Side-chain swaps in a minibinder against a stress responsive barrel protein

The target is a stress responsive alpha/beta barrel protein from Burkholderiales.

Target sequence: MFSHTVLLKFTRSDEDFFKQIRDYTERMRAECDGVKELHFVQNESSRSSGFTHGFITSFVDEAAHDRYQNVPVHIELKQYMMPHVSDLVVLDSTIS

Starting binder sequence: SNFRRKARRILRRLRRTYRNVKREARENPGKYPVTREQERYFKRLLRRLARAETEEEMERLRRKGRAVLMVMAGAL

A model of the two together, with the target as the first chain:
């Protein structure tokens, strides 16, 4: 299993922005093969270091993650989000 | 002049990282989905950083440039 977790800070905080990201996430779940988990979530921790949101994703293997990185809907999401991301950190791990 | 020197140093680091990302993408086809649109946006950020007039603007643009480079490297 390949785990891909992203913590995010944004320069937008309006609900329309988050709704659009959730809509992209639903499309990605429908269009991507080999996805085990794919969630866009609000960070509920008081120990967040200002990271308000995250993607929690996991894939059957690293090749499935590579395909996910290249699907058209994911490329659209990245283009939509990119101007509004002020910081991010990634944890990628192979879990056996 | 310390401000301008710092801005030039930041630009050099961002450009070096960009070159590294591009090299990794060439050497590992399919692992680094770098798009023309991402590269255009990154280059616009560098132009804005070169014209930055405050420490706050410079630092904001540095952080955003780093984030875009990470997106190019498959961070999302």
């Amino acid at each position: 299993m390949f785990s891909h977790t992203v913590l995010l800070k944004f320069t937008r905080s309006d609900e329309d922005f988050f709704k659009q990201i959730r809509d992209y996430t639903e499309r990605m779940r429908a269009e991507c093969d080999g996805v085990k988990e794919l969630h866009f979530v609000q960070n509920e921790s008081s120990r967040s270091s200002g990271f308000t949101h995250g993607f929690i994703t996991s894939f059957v293997d690293e090749a499935a993650h590579d395909r996910y990185q290249n699907v058209p809907v994911h490329i659209e999401l990245k283009q939509y989000m990119m101007p509004h991301v002020s910081d991010l950190v990634v944890l990628d791990s192979t879990i056996s | 002049s310390n401000f301008r020197r710092k801005a030039r140093r930041i630009l050099r680091r961002l450009r070096r990282t960009y070159r590294n990302v591009k090299r990794e993408a060439r050497e590992n086809p399919g692992k680094y989905p770098v798009t023309r649109e991402q590269e255009r946006y990154f280059k616009r950020l560098l132009r804005r950083l070169a014209r930055a007039e405050t420490e706050e603007e410079m630092e904001r643009l540095r952080r955003k440039g780093r984030a875009v480079l990470m997106v190019m490297a498959g961070a999302l």

Every structure and outcome here is a computer prediction, and nothing was measured in the laboratory.

The first design combines p.Thr35Phe and p.Val68Asn in the binder, and predicted affinity is much lower. Originally, Thr35 grazes the target's Ile75, and helical Val68 rests against its Met82. The variant cannot be placed reliably. Polar asparagine may suit methionine poorly, but either swap could be responsible.

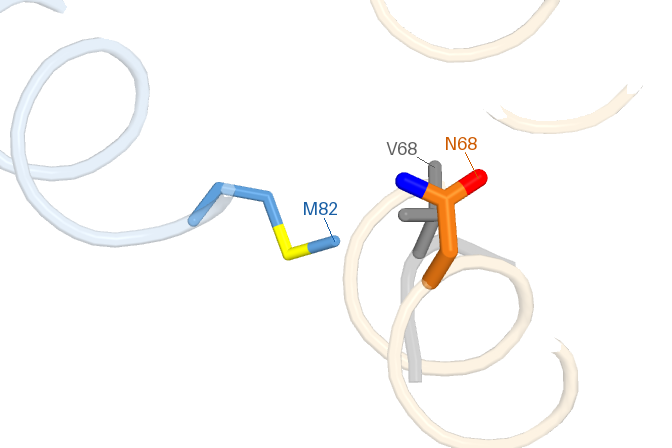
The p.Val68Asn swap beside target Met82, with the old side chain gray, the new one orange and target residues blue. In every panel, a dashed line is a polar contact in that particular model; the text follows the consensus of the predictions, so the two can differ.

Pairing p.Val68Ile with p.Leu76His also makes predicted binding far weaker. Leu76, the binder's C-terminal residue, lies among the target's Leu8, Phe55, Lys78 and Met81, with its backbone hydrogen-bonded to target His4 and His74. Histidine may be too polar for this largely greasy pocket, though no dependable pose emerges and the swaps cannot be separated.

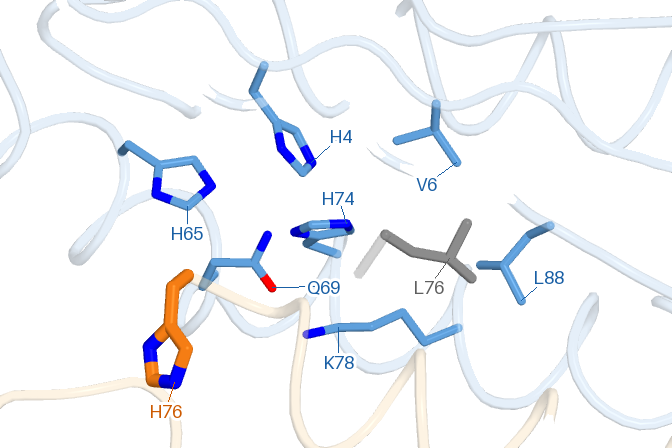
The p.Leu76His variant laid onto the earlier pose, near target His4, His74, Lys78 and Leu88.

Together, p.Val71Gly and p.Ala75Leu are predicted to be very harmful. Val71 leans on the target's Lys78, and the backbone of Ala75 bonds to target His4. Glycine could loosen the helix, or leucine could crowd the tail, but the pose is too uncertain to tell.

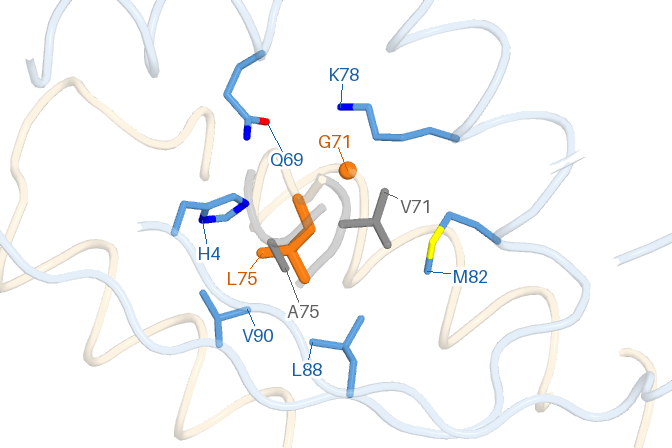
The p.Val71Gly and p.Ala75Leu swaps near target His4, Lys78, Met82 and Leu88.

With p.Gln38Met, in the binder's second helix, predicted affinity is higher. Glutamine touches only the target's Met82, whereas methionine also reaches Lys78 and Gln79. Its flexible, nonpolar chain plausibly suits their carbon-rich stems. Binder Thr35 and Glu37 gain hydrogen bonds to target Gln79, although Val68 and Leu76 lose some packing. This design replaces the starting binder as the current lead.

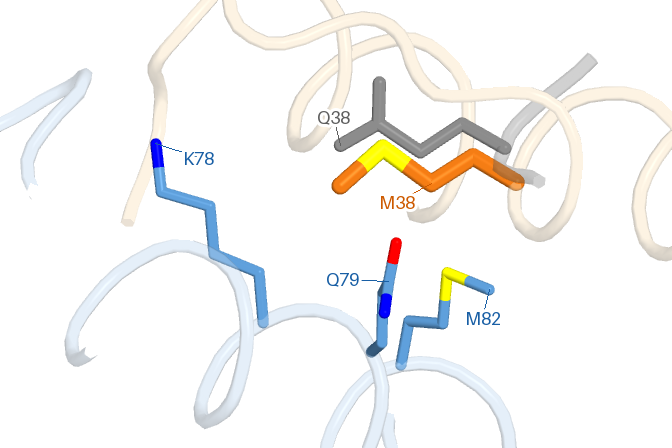
The p.Gln38Met swap with target Lys78, Gln79 and Met82.

The swap p.Arg36Lys, in the same helix, is predicted to be harmless. Both residues are positive, and neither keeps a stable contact with the target. With nothing gained, Arg36 stays.

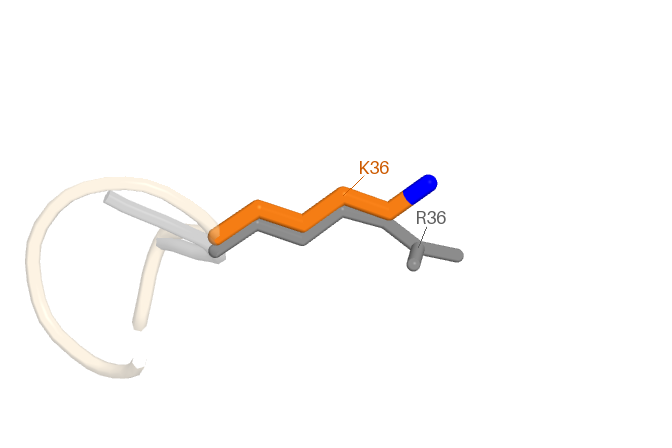
The p.Arg36Lys swap, with no target residue close enough to draw.

Predicted binding is much weaker after p.Arg66Ala, in the third helix. Arginine forms a salt bridge with the target's Asp87 and a hydrogen bond to the backbone of its Leu88. Alanine can make neither, which suggests that Arg66 anchors the helix to this target strand.

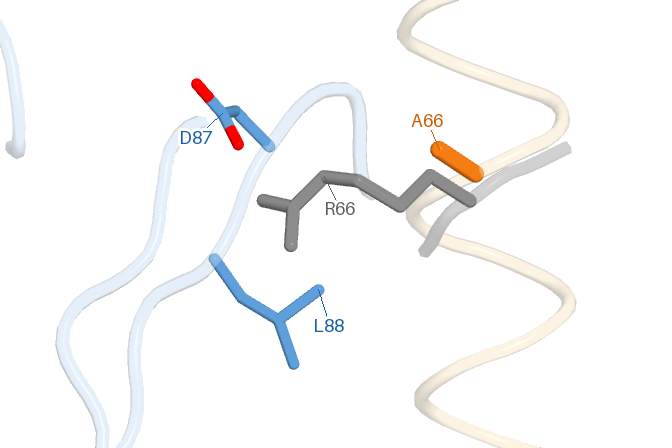
The p.Arg66Ala swap with target Asp87 and Leu88.

A design carrying p.Gly30Tyr and p.Leu76Gln has far lower predicted affinity. In the current lead, the backbone of Gly30 bonds to the target's Asn70. Tyrosine might strain this loop, and glutamine puts an amide in the greasy pocket. Without a trustworthy pose, both explanations remain guesses.

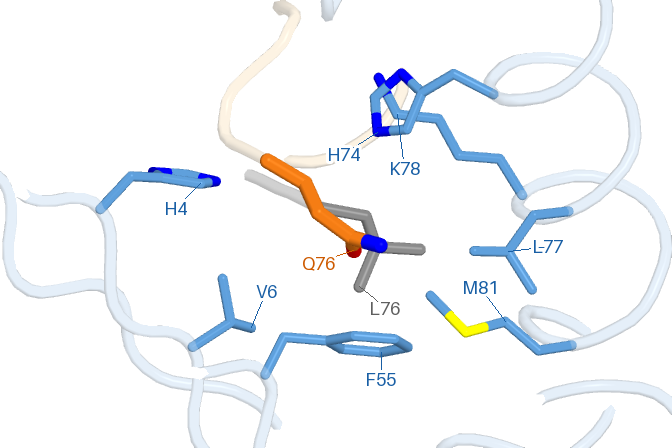
The p.Leu76Gln swap near target His4, Phe55, His74, Lys78 and Met81.

On its own, p.Val71Trp is predicted to be strongly harmful. Tryptophan keeps valine's contact with the target's Lys78 and spreads to its Leu8, Met81, Val85 and Leu88. Meanwhile, binder Pro33 leaves target Lys78, and Met38 leaves target Gln79. The large ring may wedge the partners out of alignment, so touching more residues need not mean fitting better.

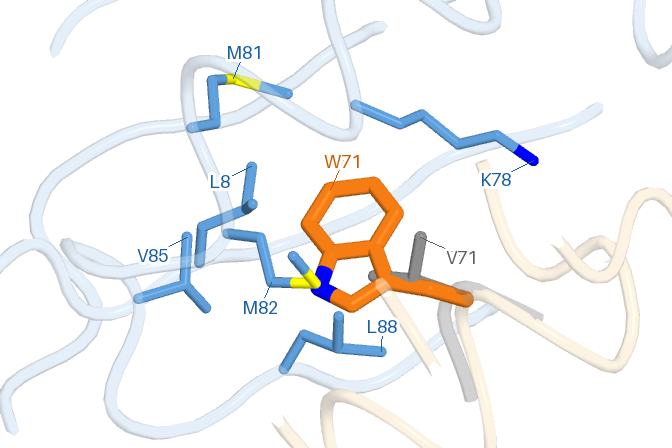
The p.Val71Trp swap among target Leu8, Lys78, Met81, Val85 and Leu88.

Combining p.Gly74Asp with p.Leu76Gln gives much weaker predicted binding. Asp74 retains glycine's backbone bond to the target's Gln69 but brings a negative charge close to target Asp92. Gln76 loses the backbone bond to target His74. Charge repulsion, a poorer fit in the pocket, or both could be responsible.

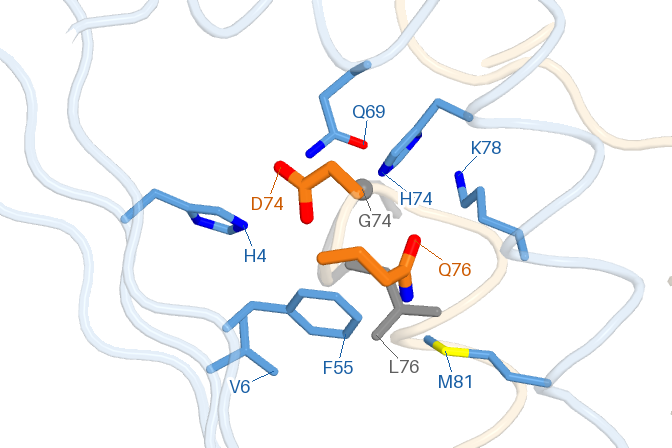
The p.Gly74Asp and p.Leu76Gln swaps near target His4, Gln69, His74 and Met81.

With p.Leu76Phe alone, predicted affinity is far lower. The ring adds contacts with the target's Val6, Leu8 and Leu88, but the backbone trades its bond to target His4 for one to Tyr68. Phenylalanine may be too bulky to leave the tail properly seated.

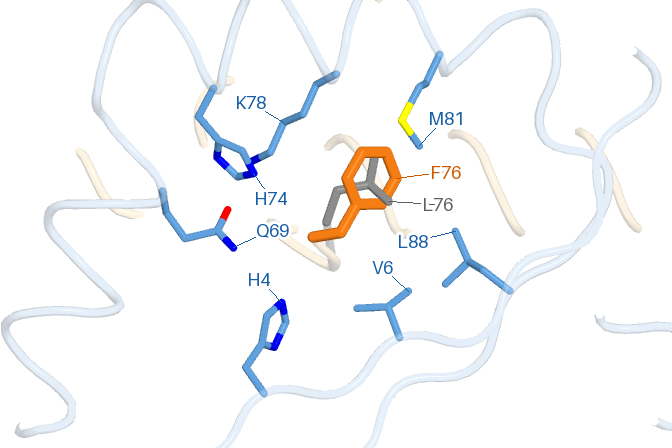
The p.Leu76Phe swap among target His4, Val6, His74, Met81 and Leu88.

The swap p.Leu76Met is likewise predicted to be very harmful. Methionine keeps leucine's partners and adds the target's Leu8, Phe55 and Tyr68, while binder Pro33 shifts from target Lys78 to Ile75. These contacts do not explain the loss, though an unbranched chain may cost more to hold still.

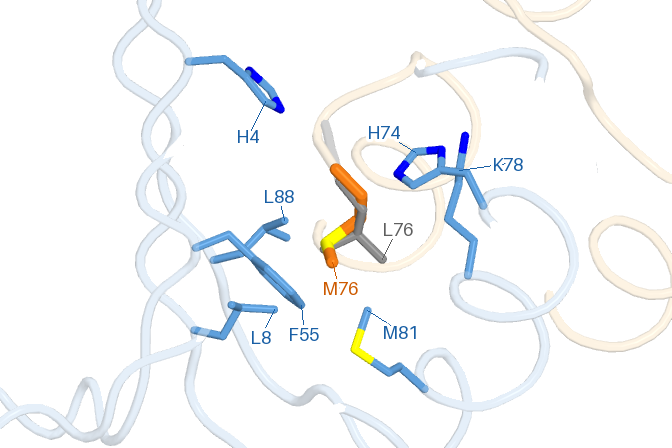
The p.Leu76Met swap among target His4, Leu8, Phe55, His74 and Met81.

Predicted binding is stronger with p.Lys64Leu and p.Val71Ile, both in the third helix. Position 64 gives up a hydrogen bond to the backbone of the target's Pro83 and instead touches its Ser86. Ile71 keeps target Lys78 and also reaches Met82, as binder Glu37 and Val68 now do. Modest nonpolar additions may tighten the fit, but neither swap can be credited alone. Both join Met38 in the current lead.

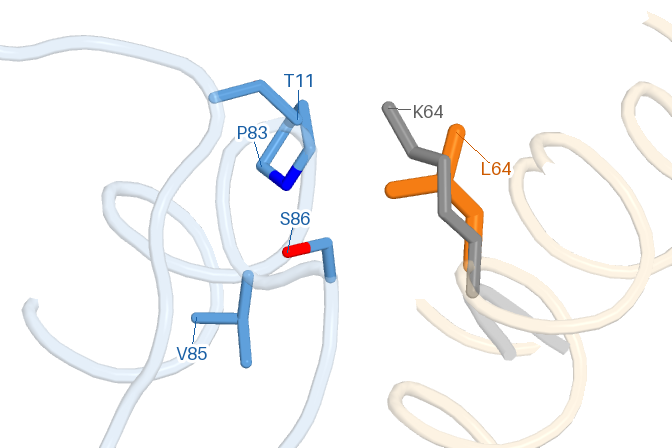
The p.Lys64Leu swap near target Thr11, Pro83, Val85 and Ser86.

The loop swap p.Pro33Thr is predicted to be helpful. Proline merely rests on the target's Lys78. Threonine keeps that contact, touches target Ile75, and hydrogen-bonds to Asn70, Lys78 and the backbone of Gln69. The backbone of binder Tyr32 also gains a bond to target Asn70. Threonine offers a hydroxyl and a backbone NH that proline lacks, which probably suits this polar patch and outweighs some packing lost by Glu37 and Met38. Thr33 enters the current lead.

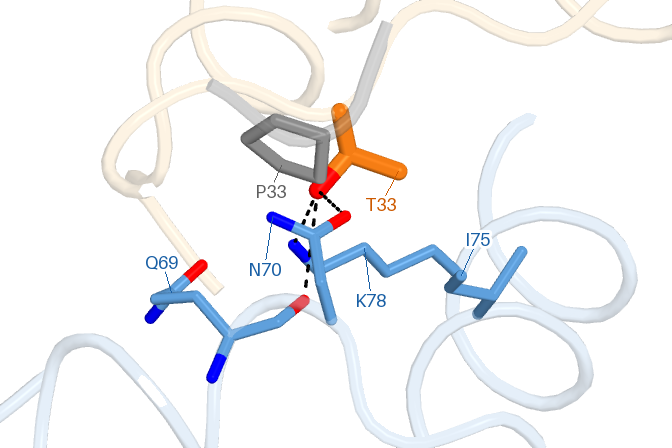
The p.Pro33Thr swap with target Gln69, Asn70, Ile75 and Lys78.

With p.Met70Arg, predicted affinity is about the same. Arginine's long stem lies against the target's Leu88, as methionine does, and the residue adds a hydrogen bond to that leucine's backbone. The cost of shedding water may cancel the benefit. Met70 is retained.

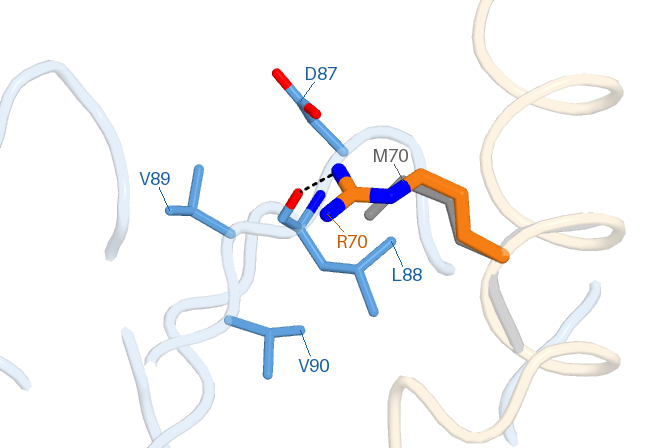
The p.Met70Arg swap beside target Asp87, Leu88, Val89 and Val90.

For p.Ala67Arg, predicted binding is far weaker. Alanine sits against the target's Val85, while arginine extends to Ser86 and Asp87 and bonds to the backbone of Val85 and Ser86. However, neighboring binder Arg66 loses its salt bridge to target Asp87. As with p.Arg66Ala, losing that bridge is a likely cause.

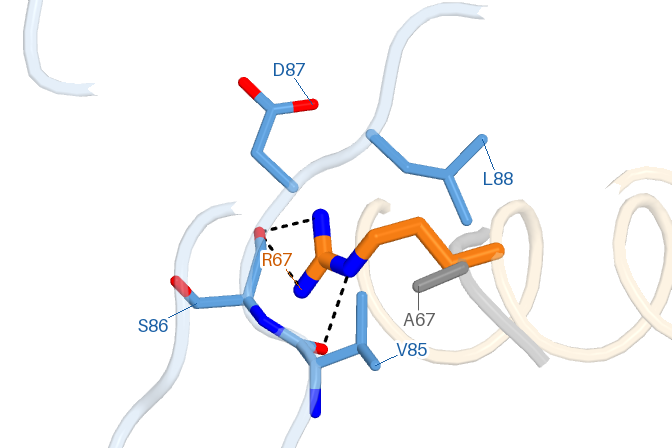
The p.Ala67Arg swap with target Val85, Ser86, Asp87 and Leu88.

The swap p.Leu76Ile is predicted to be harmless. Isoleucine preserves the backbone bonds to the target's His4 and His74 and the contacts with its Phe55 and Met81, dropping only Lys78. The pocket seems to accept a branched aliphatic side chain of this size. The current lead keeps Leu76.

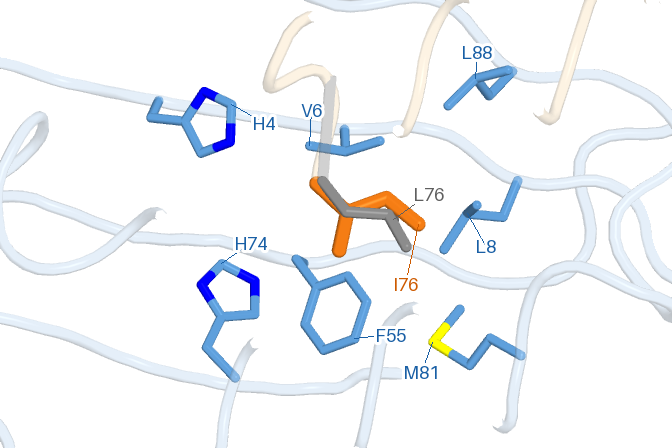
The p.Leu76Ile swap among target His4, Phe55, His74 and Met81.

Predicted binding is essentially unchanged by p.Tyr32Phe. This loop residue bonds to the target's Asn70 through its backbone, so removing the ring's hydroxyl leaves the contact intact. Tyr32 stays.

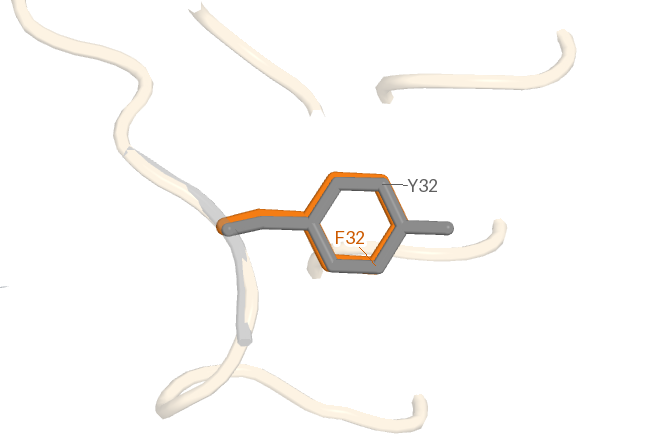
The p.Tyr32Phe swap, with no target residue near enough to be shown.

The best design overall carries p.Pro33Thr, p.Gln38Met, p.Lys64Leu and p.Val71Ile. Its interface is modelled with confidence, and its predicted affinity is much higher than that of the starting binder.

Final binder sequence: SNFRRKARRILRRLRRTYRNVKREARENPGKYTVTREMERYFKRLLRRLARAETEEEMERLRRLGRAVLMIMAGAL

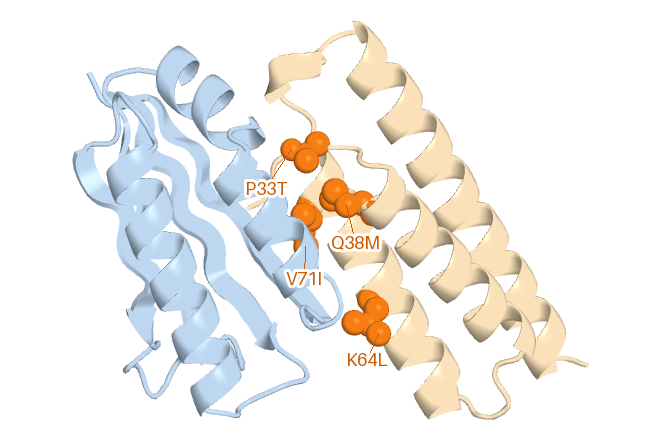
The whole final complex, with the target pale blue, the binder pale orange and the changed side chains as orange spheres.

For this target, the predictions favor nonpolar side chains of moderate size around its Met82 and Val85, supplied by binder Met38 and by Ile71, which was tested only alongside Leu64. They favor threonine at binder position 33, where it can hydrogen-bond to the target's Gln69, Asn70 and Lys78. They also favor keeping Arg66 paired with target Asp87, with a small neighbor at 67. At position 76, leucine or isoleucine fits beside target Phe55 and Met81 while the backbone holds target His4 and His74. Positions 32, 36 and 70 tolerate the alternatives tried.

The predictions argue against tryptophan at 71, phenylalanine or methionine at 76, and swaps that break the Arg66 salt bridge. Polar residues at 76 and a negative charge at 74 also look unfavorable, though that evidence comes only from paired swaps.